How does a small helical protein cover a greasy surface bordered by charges? That is the problem posed by this site on a response regulator transcription factor from Actinomycetota, where valine, leucine and phenylalanine lie between stretches bearing arginine and glutamate.

Target sequence: MSSAFGPAVQDDETGDSTPAVIRVVIAEDHGVVADGIATMLSFEEDLDVLSIVDSGEDLVSAVRTHQPDVALVDINLVGMDGLTAVRTLNRENTPTRAMALTMFTDHDTVTRAVAAGVAGYLPKNVRRQELVQAVRAVAAGKGFLHPDVTRPFLDRVGPISSHSGITPLSEREQEVLEELAKGSSTREIASELGLGDETVKSHLSRIYQKLRAQDRVQAVVIAMRHGLVQ

Starting minibinder: MSKREERKQKIQKKYEASLKKFKAEGFAEEILSAFDDMAGDMLDILDEFVNEGVSDAALDRWVENFDNSAELMKQIGRAYAEAAAAQ

Modelled complex:
């Protein structure tokens, strides 16, 4: 098994990282599912499942103990949820690369998982070959998202005229727009939301584009007309 | 400028560079909106880590992780375009 890439390394092509055995930890609180995943991986001589745990807390402990290459993490763990566990691993600067597993694939869940720093995202009904391919890619420093994650984005897109042709604002854009409508300056918005000035300007640019507004005043008028702010 | 602000600006610059590429590839507004949400969440997580006293090494690695997350969003955008064309 050869592979070559960490996403954080600009010159990842100078050394070829080829682990002889990919060490895996699984966090899944449904025992039958966990055993199924472990069994699918067990057919591969280059994959070694070191531990199966059923909570986010135990996942963090297992990663500290075993230092695996890959952690397969059910997003909906009892106790500390799987994405919180992934953020904890990143807080501790852990080299283990996390892959999210879920029975549910919706737009917000995928986006939250990517933002939490997962290196991969798979549905739990993934086929063995796809699971193995994903684990190998992630161990090699690549990202992997199963194609089925696109369905929630297709379901979110409605007819342009169904909402007067306005592209939906992101959660952050909505927060910025609300501050803008209060009369806050860019600097005041930055201070209120705990953001940098340039970050606020980026959100304003996107807000103006989505609202098809030419300036601040027009953006606020359009937002009020469409019920996006009071 | 504080180290927190410098790190946020690094993420913002990475976001703007990726957004330019996403627009050049013709990604749908839904994908651009999801990318905005992802970037905002990563900035919030950075603030959380700073408030918790996370090491400079971990904070710098978090800033660099943006490139991995942007690559995953690019994969989503390309898969979305393929699925939309098949319909």
């Amino acid at each position: 098994m050869s592979s070559a890439f960490g996403p954080a390394v600009q010159d990842d092509e100078t050394g070829d990282s080829t682990p002889a055995v990919i060490r895996v930890v699984i966090a899944e609180d449904h025992g039958v599912v966990a055993d199924g995943i472990a069994t699918m991986l067990s057919f591969e001589e280059d994959l070694d499942v070191l531990s199966i745990v059923d909570s986010g807390e135990d996942l963090v402990s297992a990663v500290r103990t075993h230092q695996p290459d890959v952690a397969l993490v059910d997003i909906n763990l009892v106790g500390m949820d799987g994405l919180t566990a992934v953020r904890t691993l990143n807080r501790e600067n852990t080299p283990t690369r996390a892959m999210a597993l879920t029975m549910f694939t919706d737009h917000d869940t995928v986006t939250r998982a990517v933002a939490a720093g997962v290196a991969g995202y798979l549905p739990k009904n993934v086929r063995r070959q796809e699971l193995v391919q994903a684990v190998r890619a992630v161990a090699a420093g690549k990202g992997f998202l199963h194609p089925d994650v696109t369905r929630p984005f297709l379901d979110r897109v409605g007819p342009i005229s169904s909402h007067s042709g306005i592209t939906p604002l992101s959660e952050r854009e909505q927060e910025v727009l609300e501050e803008l409508a209060k009369g806050s300056s860019t600097r005041e918005i930055a201070s209120e939301l705990g953001l940098g000035d340039e970050t606020v300007k980026s959100h304003l640019s996107r807000i103006y584009q989505k609202l098809r507004a030419q300036d601040r005043v027009q953006a606020v008028v359009i937002a009020m007309r469409h019920g996006l702010v009071q | 400028m504080s180290k927190r602000e410098e790190r946020k600006q690094k993420i913002q610059k990475k976001y703007e560079a990726s957004l330019k590429k996403f627009k050049a590839e013709g990604f749908a507004e839904e994908i651009l909106s999801a990318f905005d949400d992802m970037a905002g969440d990563m900035l919030d997580i950075l603030d959380e880590f700073v408030n918790e006293g996370v090491s400079d090494a971990a904070l710098d690695r978090w800033v660099e992780n943006f490139d991995n997350s942007a690559e995953l969003m690019k994969q989503i955008g390309r898969a979305y375009a393929e699925a939309a064309a098949a319909q």

Every complex here is modelled, and every outcome is predicted rather than measured. Each round mutates the template, the best binder so far. Residues belong to the binder unless marked as the target's.

## Round 1: A79Y

Q: Is A79Y affinity-enhancing, affinity-reducing or affinity-neutral?

A: It is predicted to enhance affinity, and joins the template. In helix 3, alanine meets only target T150, while tyrosine also reaches target L145 and P147. The larger side chain probably covers more of this nonpolar patch.

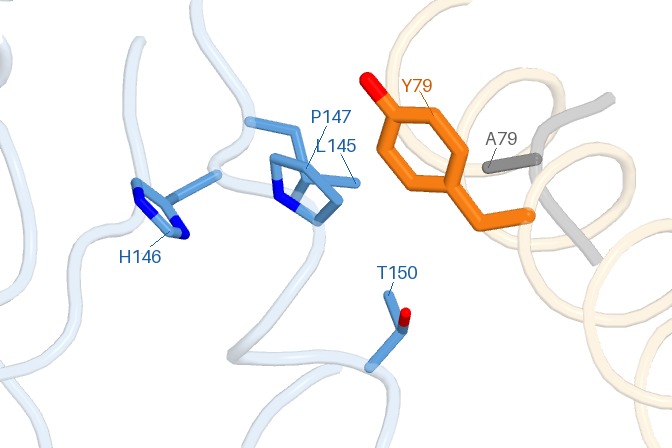
A79Y beside target L145, P147 and T150, with the old side chain gray, the new one orange and target residues blue. These views use one predicted model apiece and draw its polar contacts as dashes; the text follows the consensus of the predictions, so the two can differ.

## Round 2: S33D

Q: Does the S33D variant still hold onto the target as well as before?

A: Yes, about as well in the model, and the template keeps serine. This helix 2 residue hydrogen-bonds to target K210. Aspartate might seem a natural partner for lysine, but it merely grazes target T167.

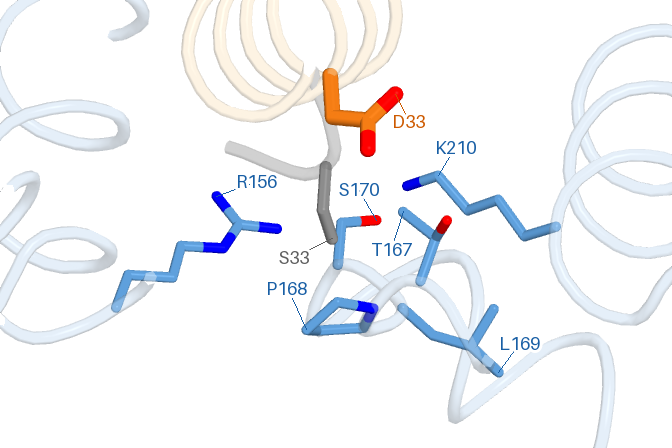
S33D near target T167, S170 and K210.

## Round 3: E30Y, M42T, A57S

Q: Could E30Y, M42T and A57S together cost the binder some grip?

A: Yes, the predicted grip loosens greatly, so none is kept. In helix 2, E30 forms a salt bridge with target R156 and M42 rests against target A115; in helix 3, A57 brushes target N93. The variant cannot be placed reliably. Losing a charge and shortening a nonpolar side chain may both matter, but the effects cannot be separated.

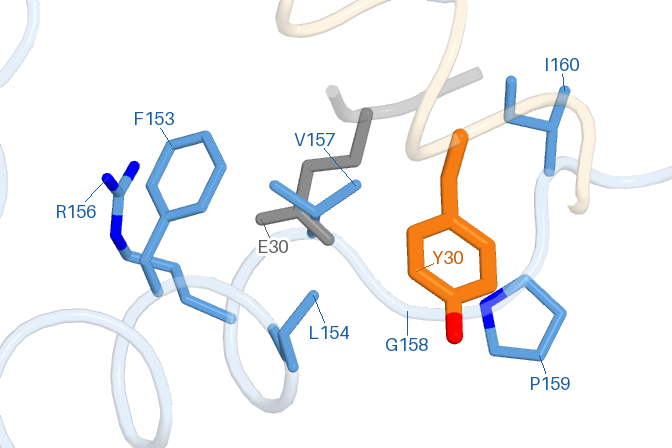
E30Y near target F153, R156 and V157.

## Round 4: M42F

Q: Does M42F favour or disfavour binding?

A: It strongly disfavours predicted binding, and methionine stays. Phenylalanine only skims target A115, and the binder shifts. New contacts form, but I31 leaves target F153 and M38 leaves target A115. A rigid ring may not fit where flexible methionine does.

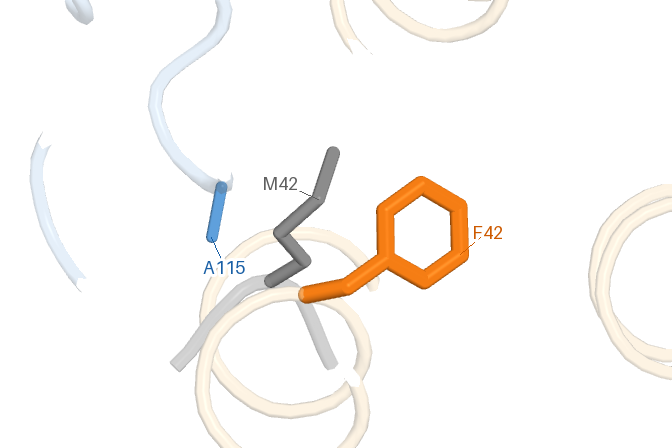
M42F beside target A115.

## Round 5: V54Q

Q: If we introduce V54Q, should we expect improvement?

A: No, expect a steep decline; the template is unchanged. V54, in the loop between helices 2 and 3, leans on target R91. A longer, polar side chain may suit this turn poorly, though the variant yields no dependable pose to confirm that.

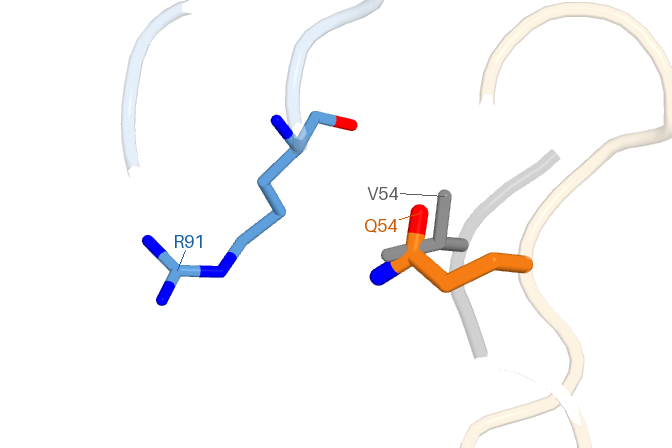
V54Q beside target R91, with the variant overlaid on the earlier pose.

## Round 6: N65T

Q: Does N65T enhance affinity, reduce it or leave it alone?

A: It enhances computed affinity and is carried forward. In helix 3, asparagine lightly touches target N90, and threonine just as lightly touches target G117. Elsewhere, a like-charge encounter between D36 and target E173 disappears, but the contacts offer no clear explanation.

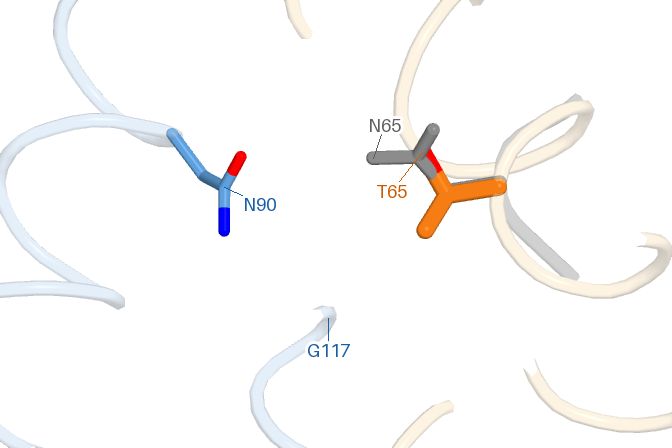
N65T near target N90 and G117.

## Round 7: Y79L

Q: Does the Y79L variant hold on as well as the template?

A: Yes, it is predicted to do about as well, so tyrosine stays. Leucine retains target T150 but gives up packing against target L145 and P147, along with a hydrogen bond to the former's backbone. Those contacts therefore seem dispensable, and cannot fully explain tyrosine's advantage over alanine.

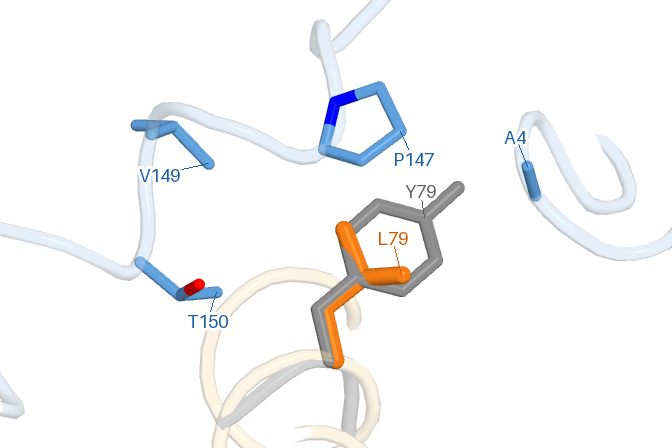
Y79L near target P147, V149 and T150, with the old binder overlaid on the new pose.

## Round 8: Y80F

Q: Could Y80F loosen the binder's grip?

A: No, the modelled grip stays much as before, and the template stands. Both rings, in helix 3, lie against target F153 and L154, and phenylalanine adds target V157. On such a greasy surface, the hydroxyl appears to contribute little.

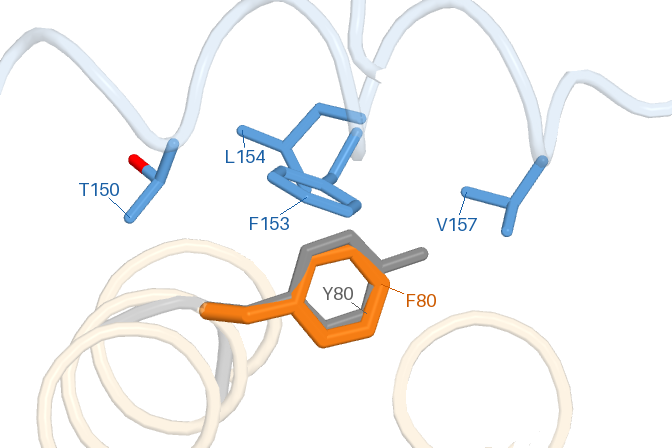
Y80F overlaid near target F153, L154 and V157.

## Round 9: A34V

Q: Is A34V favourable or unfavourable for binding?

A: It is predicted to be unfavourable, so alanine remains. Both side chains meet target F153 from helix 2, but with valine, L72 changes partners and R61 loses its hydrogen bond to the backbone of target N93. The added branching may disturb how the helices sit.

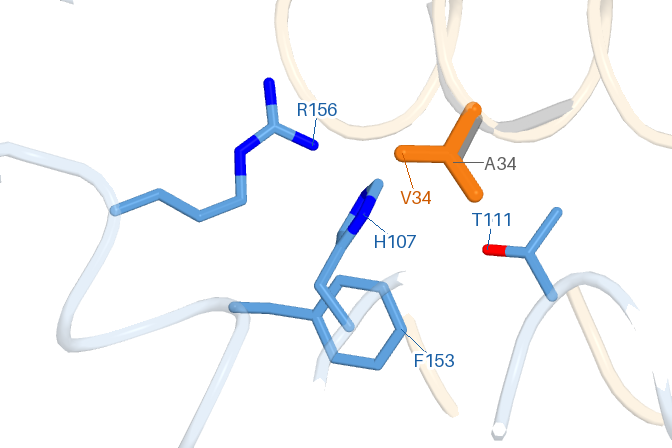
A34V overlaid near target H107, T111 and F153.

## Round 10: M38L

Q: Should we expect M38L to improve the binder?

A: No, expect a large decline, and methionine is retained. Leucine still contacts target V114 and A115 from helix 2, yet S69 and M73 in helix 3 stop packing against target V114. Since both side chains are nonpolar, leucine's branched shape is the likelier problem.

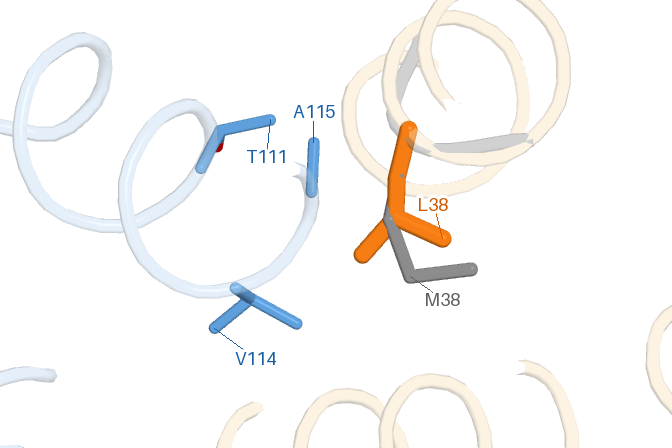
M38L overlaid near target T111, V114 and A115.

## Round 11: W62E, I76L, A83T

Q: How would you categorise the combined effect of W62E, I76L and A83T on affinity?

A: They sharply reduce predicted affinity and are dropped. All lie in helix 3. W62 covers target N90, A116 and G117, whereas glutamate makes only glancing contacts. L76 exchanges target F153 for V110 and V114, T83 settles against target L154, and the whole binder moves. Replacing a broad ring with a charge is a plausible cause, but is not tested alone.

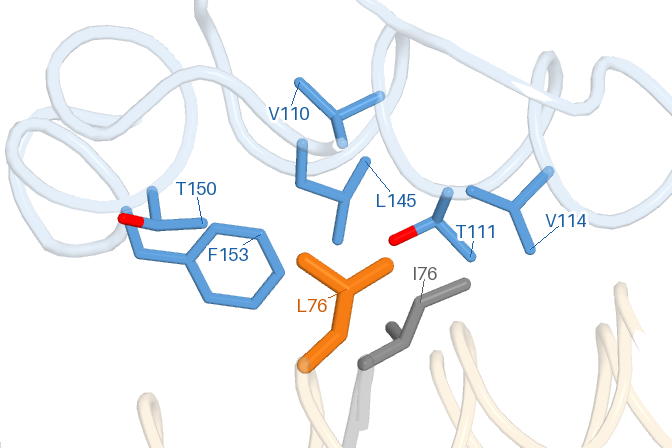
I76L overlaid near target V110, V114, L145 and F153.

## Round 12: A83T

Q: With A83T alone, does the binder hold on as well as before?

A: Yes, about equally well by prediction, and alanine stays. Threonine makes fuller contact with target L154 without a clear benefit. This suggests that the previous decline involves W62E, I76L or both.

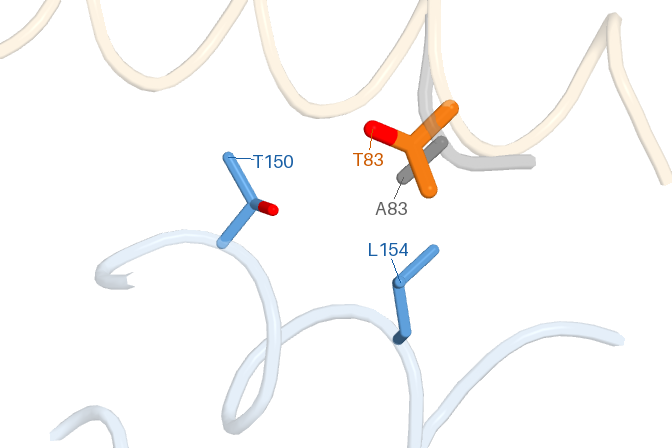
A83T overlaid near target T150 and L154.

## Round 13: V54A, R61N, A84L

Q: Could V54A, R61N and A84L together weaken the grip?

A: No, the predicted grip tightens, and all three enter the template. In the loop, A54 nearly loses touch with target R91. In helix 3, R61's hydrogen bonds to the backbone of target N93 and T94 give way to N61 bonding with target N93. L84 reaches target L154, where alanine has no steady contact. That extra nonpolar packing may help, but no single mutation can take the credit.

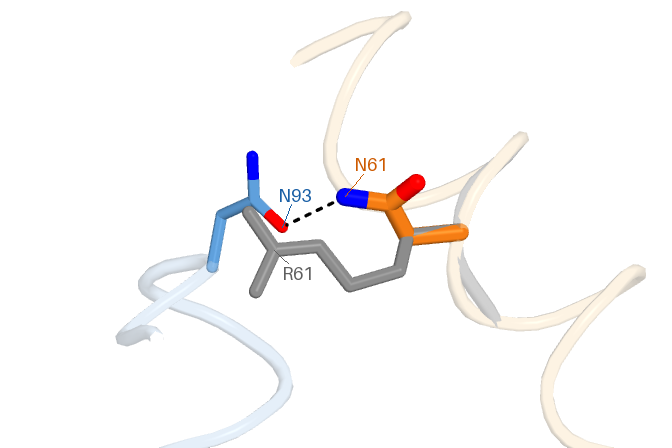
R61N overlaid beside target N93.

## Round 14: Q12D

Q: Does Q12D work for or against binding?

A: It does neither appreciably in the model, so glutamine remains. In helix 1, Q12 hydrogen-bonds to target T199. Aspartate does too, adding packing and a bond to that residue's backbone. The cost of drawing a charge out of water may offset these gains.

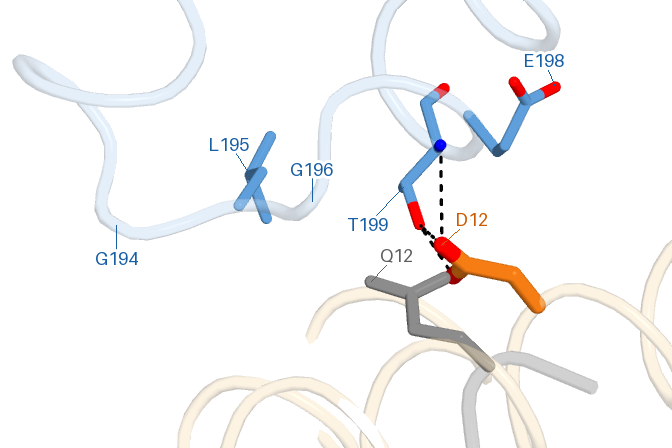
Q12D near target G194, E198 and T199.

## Round 15: W62I, Q75W, Y80I

Q: If we introduce W62I, Q75W and Y80I, should the binder improve?

A: No, expect a severe decline; none is adopted. In the template's helix 3, W62 covers target N90, A116 and G117, Q75 grazes target L145, and Y80 spans target T150, F153, L154 and V157. No trustworthy pose emerges for the variant. Isoleucine may replace these broad rings poorly, although the added bulk at 75 could also contribute.

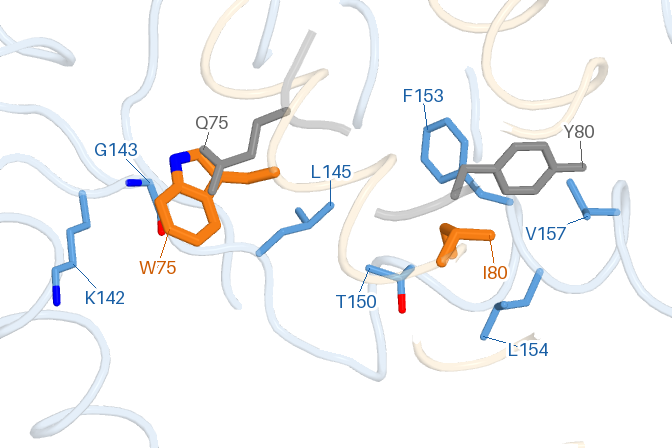
Y80I and Q75W near target L145, F153, L154 and V157.

## Round 16: D37G

Q: Is D37G affinity-enhancing, affinity-reducing or affinity-neutral?

A: It is predicted to be roughly neutral, and aspartate stays. In helix 2, D37 hydrogen-bonds to target S170 but sits near the like charge of target D108. Glycine removes both the bond and the repulsion, which may cancel out.

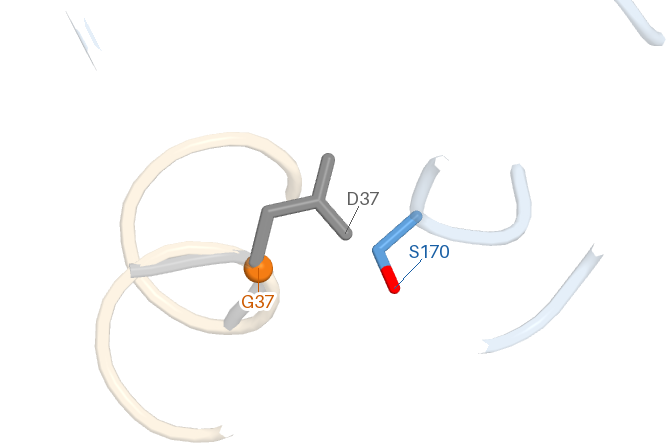
D37G overlaid beside target S170.

## What the target wants

The best design comes from round 13 and carries V54A, R61N, N65T, A79Y and A84L. Its predicted binding is far better than the starting binder's.

Final sequence: MSKREERKQKIQKKYEASLKKFKAEGFAEEILSAFDDMAGDMLDILDEFVNEGASDAALDNWVETFDNSAELMKQIGRYYAEALAAQ

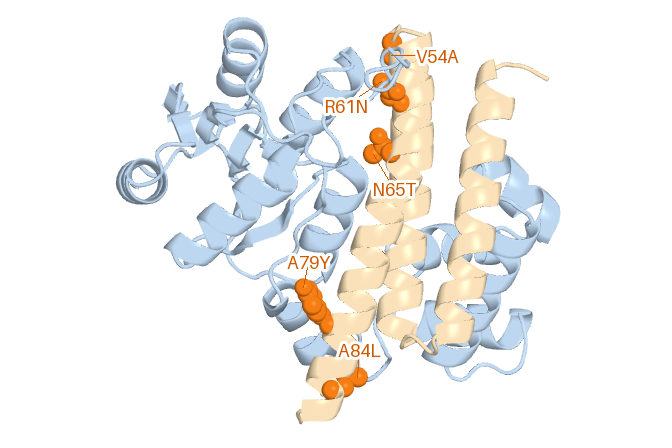
The final complex, with the target pale blue, the binder pale orange and side chains that differ from the start as orange spheres.

The predictions favour a closely fitted nonpolar centre. On helix 2, that means small alanine at 34 against target F153, and flexible methionines at 38 and 42 over the target's V114 and A115 patch. Helix 3 supplies W62 across target N90, A116 and G117, with L72, M73 and I76 continuing the greasy face. Beyond them, tyrosine or leucine serves at 79 and either tyrosine or phenylalanine at 80. Threonine is preferred to asparagine at 65, while A54, N61 and L84 are supported only as a group.

Around the edge, D36, D44, E48 and E52 form modelled salt bridges with target R206, R172, R87 and R91, respectively, though none is tested by mutation. The changes tried at polar positions 12, 33 and 37 make little difference.

The predictions argue against valine at 34, leucine at 38, phenylalanine at 42 and glutamine at 54. Replacing W62 also looks risky, although that evidence comes only from combined mutations.